Biochemist: A binder for the protein-export protein SecB has to cover a largely nonpolar helical surface, with charged side chains at its rim and a strand alongside offering backbone hydrogen bonds. How do we match all that?

The target sequence is: MPEQAQQPTFDLRRVYLKDASLEMPNAPAVFLENEAPQVAVEVSTENRQLDSDAYEVEVSVTLTARLNDKVFFLVEAKQAGIFEISNLPEDQLQPVLHIVCPSMLYPYLRANVADLLTRATLPPLHLTEVNFEQFYQDKIAGAATPTVQ

The starting minibinder is: SRKERWRRRFEAALERLMGGDEDLEPIFEQMMRVFDRLISMEDFSDEDMGIPERAVLMLFRILMEAYREAKRRQ

Predicted starting complex, target first:
């Protein structure tokens, strides 16, 4: 009926680890160092429409640990999900894709990163909570990507 | 269990947002299914559980507003 409101819907169809890598190019020598490495964390998100109501959302992290100029480890991970979202106007869809969906995926990404580090005999790093609302606001304002720990 | 505690806390928060508005019951049930899906897939710490809880609460607010706005245009 053209005069009846269509109820918005949201369904989390699938959550999957799309990409994961761990590299230790300077092992075993790097394990002999006494100093703690410096770790840089970069987080990004992407989304794309698959069909009229289906979207893939991806949250990516890169961890680079260095001892002086040498890489201690490099971790890359991409956590994705397929979401069905219907009857949601564009101005309300964008916060869902940029804030809600990445927030739902982030705990899975954290768990997968911790698992990779454990397999390298490294203590699991607790990735800090990402404020995806702030990340989205910064993106639309053209500001630099927020720093994560 | 931990998951039962998280679910009860989330459900209470969602009920407060719904405010007894029975028109929102289908959206409420949808949010409970999403939350149940999220907590069933990982063994998170109590600290980690805040992220999916806040995400689904935000989703509920967005869906409520969209639905109410669509009804006003009828």
């Amino acid at each position: 009926m053209p005069e009846q409101a269509q109820q918005p819907t949201f369904d989390l169809r699938r959550v999957y680890l799309k990409d994961a890598s761990l590299e230790m190019p300077n092992a075993p020598a790097v394990f002999l160092e006494n100093e703690a490495p410096q770790v840089a964390v970069e987080v990004s998100t992407e989304n794309r429409q698959l069909d009229s109501d289906a979207y893939e959302v991806e949250v990516s992290v890169t961890l680079t640990a260095r001892l002086n100029d040498k890489v201690f480890f490099l971790v890359e991970a991409k956590q994705a999900g397929i979401f069905e979202i219907s009857n949601l106007p564009e101005d309300q869809l964008q916060p869902v894709l940029h804030i809600v969906c990445p927030s739902m995926l982030y705990p899975y990404l954290r768990a997968n990163v911790a698992d990779l580090l454990t397999r390298a005999t490294l203590p699991p790093l607790h990735l800090t909570e990402v404020n995806f609302e702030q990340f989205y606001q910064d993106k639309i304002a053209g500001a630099a990507t927020p720093t994560v720990q | 269990s931990r998951k039962e505690r998280w679910r009860r806390r989330f459900e209470a928060a969602l009920e407060r947002l719904m405010g007894g508005d029975e028109d929102l019951e289908p959206i409420f049930e949808q949010m409970m299914r999403v939350f149940d899906r999220l907590i069933s897939m990982e063994d998170f710490s109590d600290e980690d559980m805040g992220i999916p809880e806040r995400a689904v609460l935000m989703l509920f607010r967005i869906l409520m507003e969209a639905y109410r706005e669509a009804k006003r245009r009828q």

Structural biologist: We compare each mutant of the binder with the incumbent, the best design so far. All structures and binding effects here are predictions, not experimental findings.

Biochemist: What does L38Q/M41L do?

Structural biologist: It ranks lower. Glutamine 38 still reaches target M104 but gives up leucine's contact with L12, while L41 keeps methionine's partners, target V15 and Y108. A polar amide may suit this greasy patch poorly.

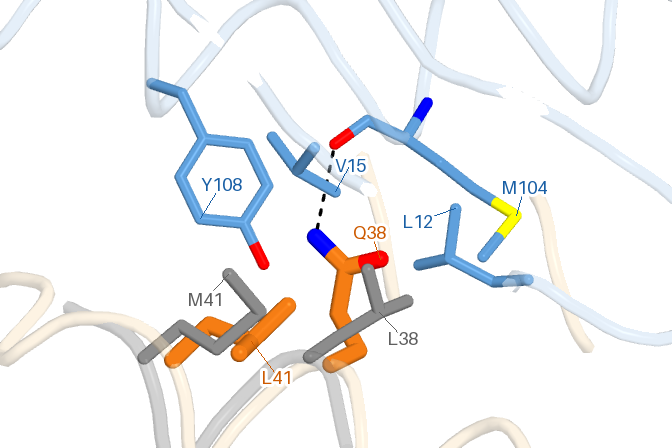
L38Q/M41L beside target L12, V15, M104 and Y108, with old side chains gray, new ones orange and target residues blue. In every panel, a dashed line is a polar contact in that particular model; the discussion ignores those that don't recur across predictions.

Biochemist: And F10L/L63F?

Structural biologist: The calculation favors it, making it the incumbent. Binder position 10, in the first helix, has no lasting target contact either way. In the third helix, F63 keeps leucine's contacts with target P8 and L88 and adds T9 and F10. The broader ring plausibly fills this space better, though neither mutation is tested alone.

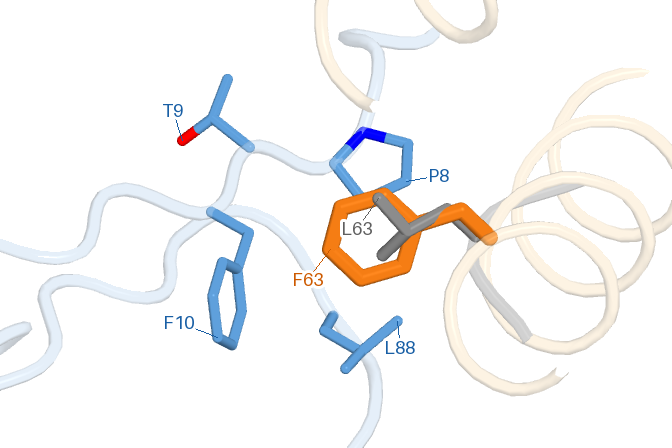
L63F with target P8, T9, F10 and L88.

Biochemist: What about R54I/F63Y?

Structural biologist: It ranks far lower. Isoleucine 54 loses arginine's salt bridge to target E129. Tyrosine keeps the ring's contacts and hydrogen-bonds to the target T9 backbone, but burying its hydroxyl may cost more than that repays.

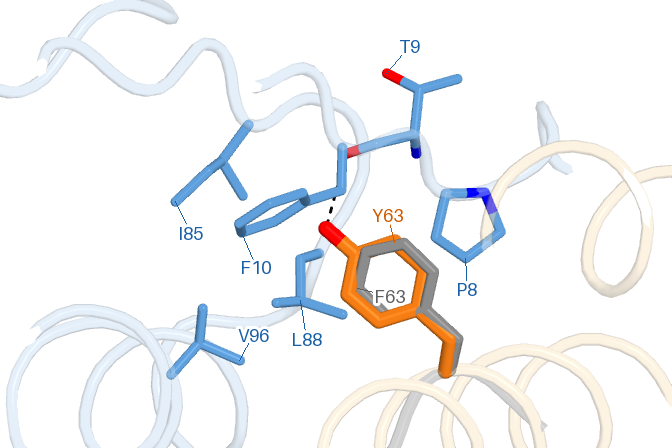
F63Y among target P8, T9, F10 and L88.

Biochemist: How does F44W/I62T fare?

Structural biologist: It is predicted to impair binding. Loop residue 44 still lies against target P107 and Y108, and residue 62 against L88, Q92 and V96. Unchanged partners leave the cause open, although threonine offers less nonpolar surface.

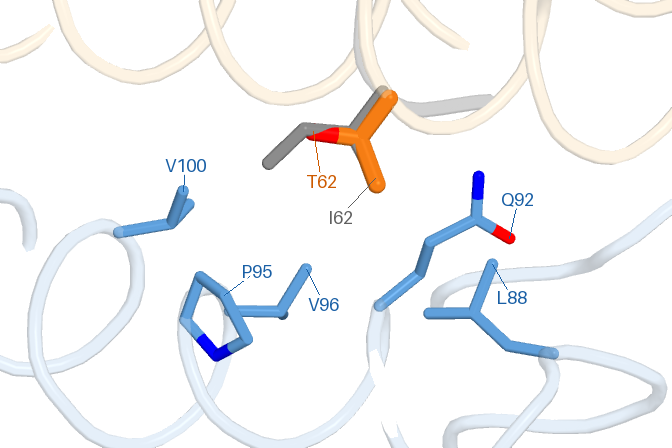
I62T near target L88, Q92 and V96.

Biochemist: And A55G/L59M?

Structural biologist: The calculation strongly disfavors it. Glycine removes the methyl resting on target M104 and may loosen the third helix. Methionine keeps leucine's partners, target F10, V96 and V100, but is more flexible.

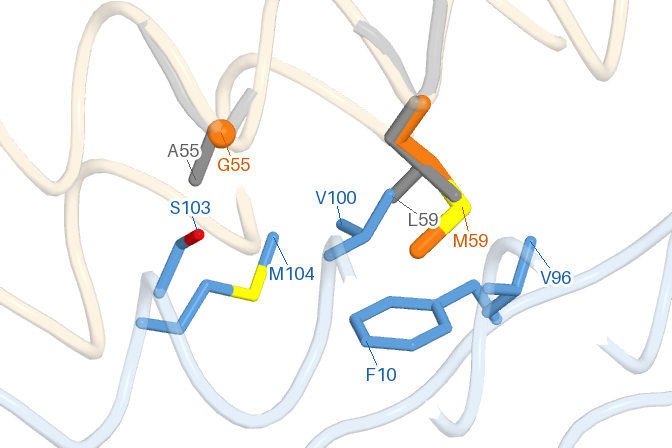
A55G/L59M facing target F10, V96, V100 and M104.

Biochemist: What happens with D48E/I51A?

Structural biologist: It is predicted to be harmless, without displacing the incumbent. Residue 48 loses its salt bridge to target R110, and alanine 51 merely grazes P107, where isoleucine also met S103 and E129. These contacts appear dispensable.

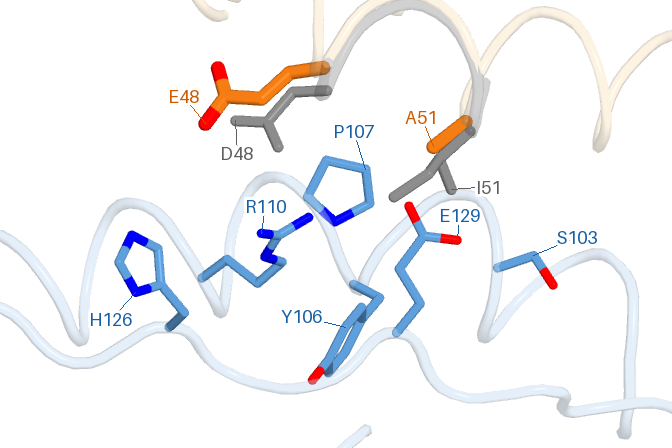
D48E/I51A near target S103, P107, R110 and E129.

Biochemist: L59Y/Q74M?

Structural biologist: That ranks much lower. Tyrosine keeps leucine's partners and bonds to the target T9 backbone, but binder I62 loses target L88, perhaps through crowding. At the binder's tail, methionine trades a hydrogen bond to target E3, and contact with Q4 and A5, for simple contact with E3.

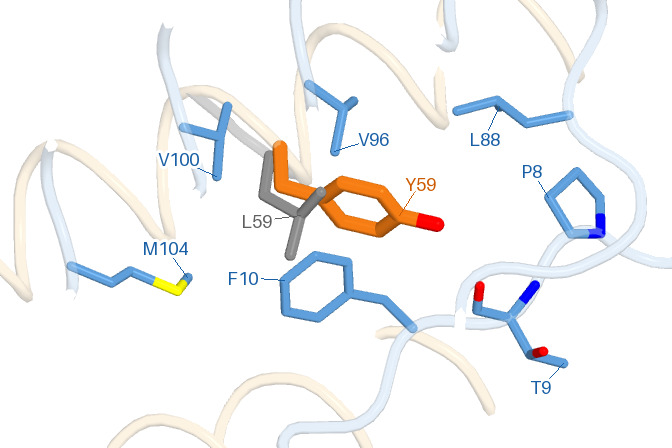
L59Y among target T9, F10, V96 and V100.

Biochemist: What of P26T/I39V, in the second helix?

Structural biologist: It is predicted to be very harmful. Threonine loses proline's contact with target Q7, and binder Q30 loses its hydrogen bond to the target F10 backbone. Residue 39 stays off the interface, so the helix may be seated differently.

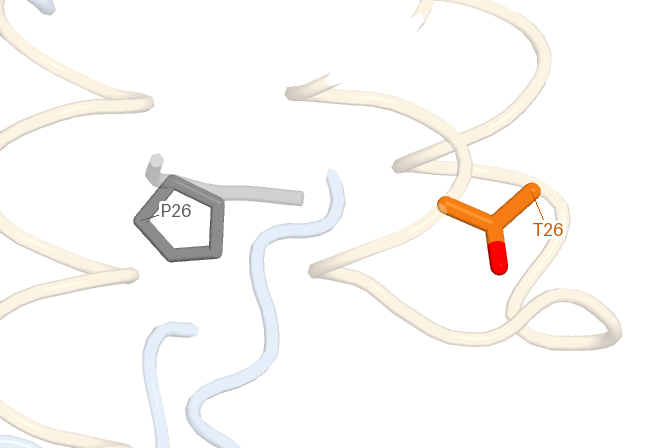
P26T, with the old binder laid onto the new pose and no target residue close enough to draw.

Biochemist: And R37Y/I51M?

Structural biologist: The ranking hardly moves, and the incumbent stays. Tyrosine rests against target L12, giving up arginine's hydrogen bonds to the L12 and R13 backbone. Methionine exchanges target P107 for Y106 and F132. Gains and losses may cancel.

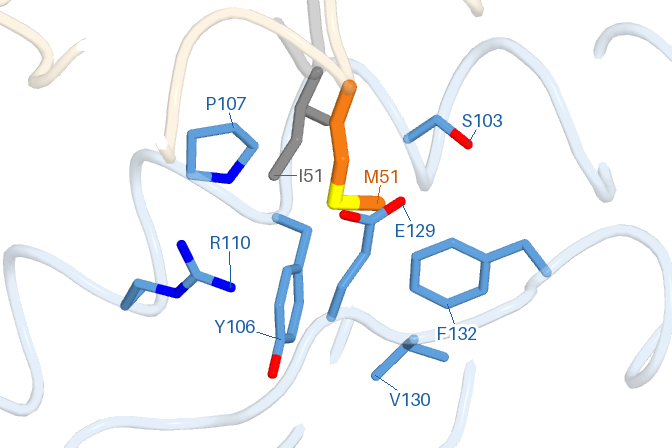
I51M near target S103, Y106, E129 and F132.

Biochemist: How about R37W/L38F?

Structural biologist: It is heavily disfavored. Tryptophan replaces the same hydrogen bonds with contact to target L12 and V15. Phenylalanine reaches target P107 but loses L12 and the backbone bond to Y108. Since tyrosine was tolerated at 37, I suspect position 38, or crowding between the rings.

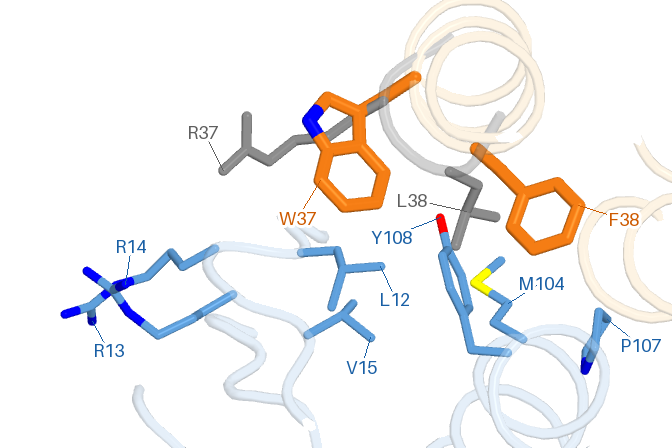
R37W/L38F beside target L12, V15, M104, P107 and Y108.

Biochemist: What does V56I/F63Y give?

Structural biologist: A far lower rank. Residue 56 only brushes target M104 either way, and Y63 again bonds to the target T9 backbone. Both mutants carrying this tyrosine drop steeply, which points toward its hydroxyl without isolating it.

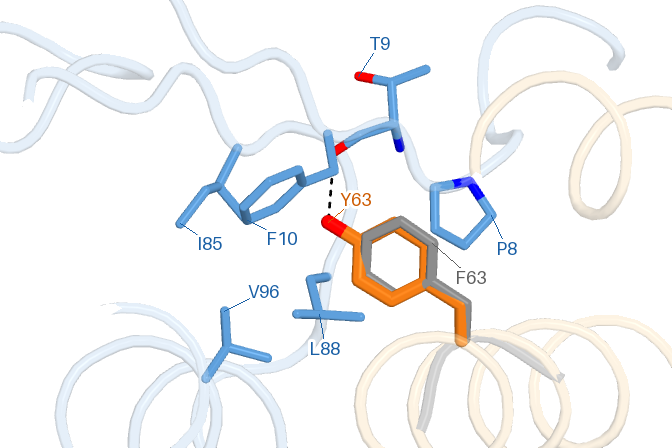
F63Y with target P8, T9, F10 and L88.

Biochemist: D23N/D48E?

Structural biologist: It is predicted to impair binding severely, and no reliable complex emerges. In the incumbent, the D23 backbone bonds to target Q7 and D48 pairs with R110. D48E was tolerated earlier, so suspicion falls on D23N, perhaps through disturbing the start of the second helix.

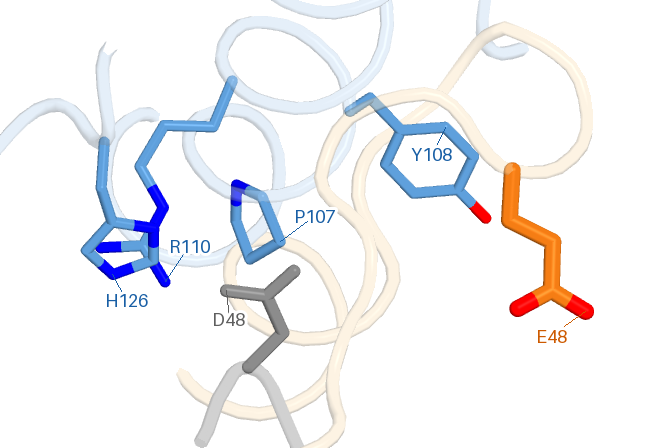
D48E laid onto the earlier pose, near target P107 and R110.

Biochemist: And R37N/L59R?

Structural biologist: It ranks far lower, with its placement too uncertain to read contacts. Arginine would put a charge where leucine meets target F10, V96 and V100, which is probably costly. Asparagine may also be too short for R37's backbone bonds.

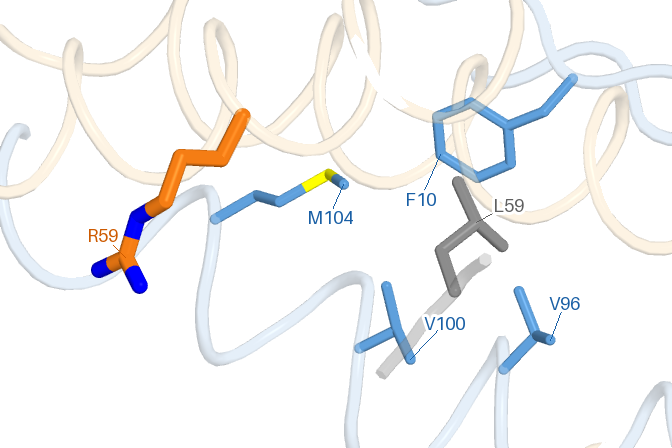
L59R laid onto the earlier pose, facing target F10, V96 and V100.

Biochemist: What about A55I/F63V?

Structural biologist: The calculation disfavors it sharply. Valine retains only target P8 of the ring's partners. Isoleucine adds target S103 to M104, yet binder L38, F44 and I51 all shed contacts, as though its bulk pries the surfaces apart.

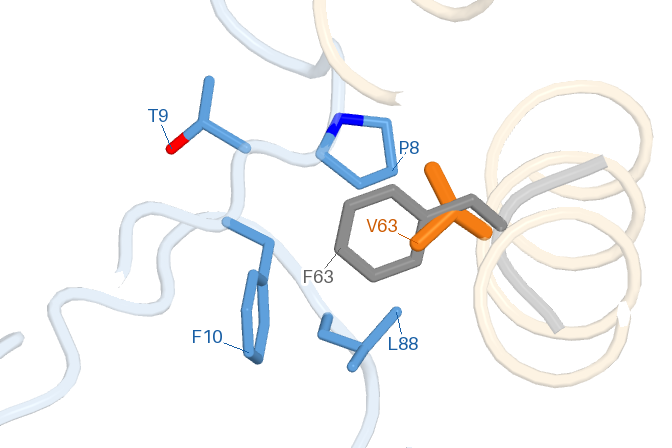
F63V near target P8, T9, F10 and L88.

Biochemist: How does D23P/P26A do?

Structural biologist: It is predicted to be very harmful, leaving no trustworthy docking. Both original residues contact target Q7. Moving the proline changes the backbone's constraints, which may reshape the start of this helix.

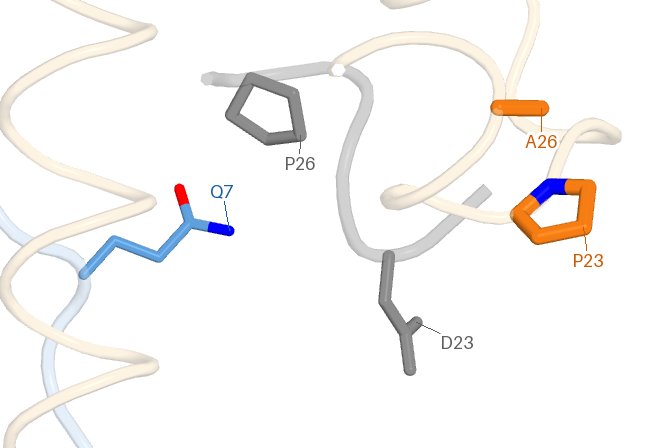
D23P/P26A laid onto the earlier pose, beside target Q7.

Biochemist: E29R/Q74R?

Structural biologist: It ranks level with the incumbent, which stays. Residue 29 makes no persistent target contact with either charge. Arginine 74 only skims target E3, so glutamine's contacts with E3, Q4 and A5 seem to matter little.

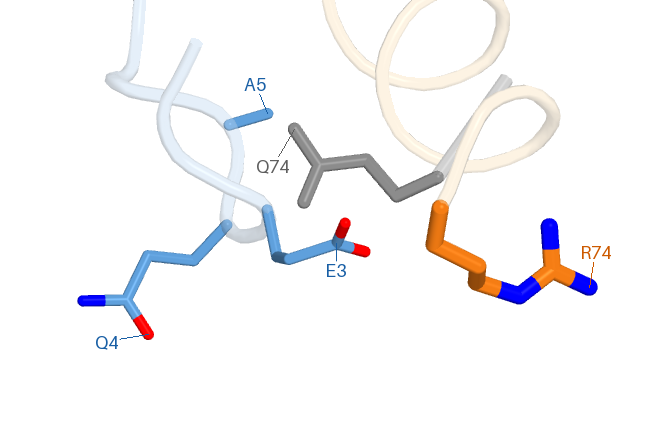
Q74R near target E3, Q4 and A5.

Biochemist: And A55F/Q74N?

Structural biologist: That is strongly disfavored. Phenylalanine reaches beyond target M104 to V100 and S103, while asparagine keeps Q4 and A5 but loses the E3 bond. Position 74 tolerated arginine, so an oversized residue 55 is the likelier cause.

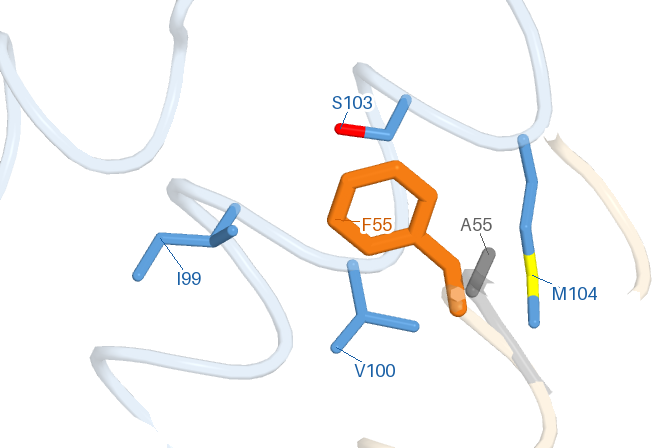
A55F against target V100, S103 and M104.

Biochemist: What does P52G/Y67H do?

Structural biologist: It is predicted to improve binding and becomes the incumbent. Glycine loses proline's faint contact with target P107, and histidine just grazes Q7, where tyrosine lay against Q7 and P8. Binder E47 also approaches the like-charged target E129. These contacts don't explain the gain, though removing proline might relax the third helix.

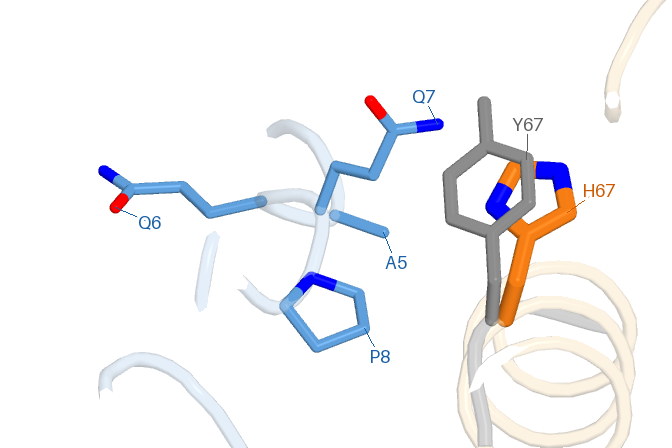
Y67H near target Q7 and P8.

Biochemist: Which design comes out best overall?

Structural biologist: F10L/P52G/L63F/Y67H, which ranks far above the start and has a confidently predicted interface.

Its sequence is: SRKERWRRRLEAALERLMGGDEDLEPIFEQMMRVFDRLISMEDFSDEDMGIGERAVLMLFRIFMEAHREAKRRQ

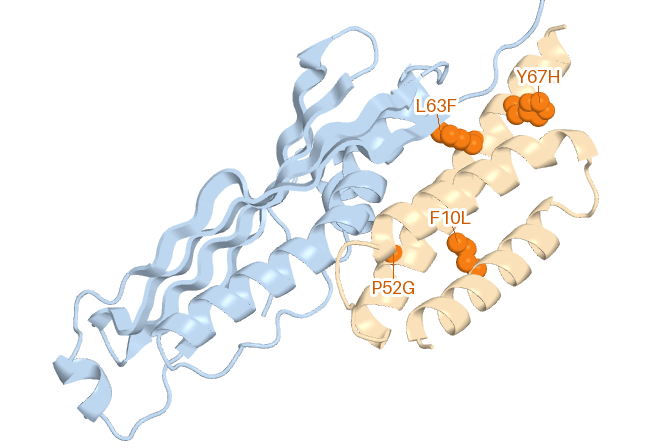
The final complex, with the target pale blue, the binder pale orange and side chains that differ from the start as orange spheres.

Biochemist: So what does this target want from a binder?

Structural biologist: The predictions favor a closely fitted nonpolar core, though paired mutations make individual preferences inferences. That means phenylalanine at 63 against target P8, T9, F10 and L88, leucine at 59 against F10, V96 and V100, and isoleucine at 62 beside L88 and V96. Small alanine at 55 and leucine at 38 suit target M104, while binder M41 and F44 cover target Y108.

Around that core, they favor keeping binder D23 and P26 near target Q7, and Q30 bonded to the target backbone. Binder R54 retains its salt bridge to target E129, and glycine 52 with histidine 67 is favored as a pair. Positions 29, 48, 51 and 74 look more forgiving, and 37 accepts tyrosine.

They argue against polar or charged groups in the core, glycine or bulk at 55, a small residue at 63, and disturbing the start of the second helix.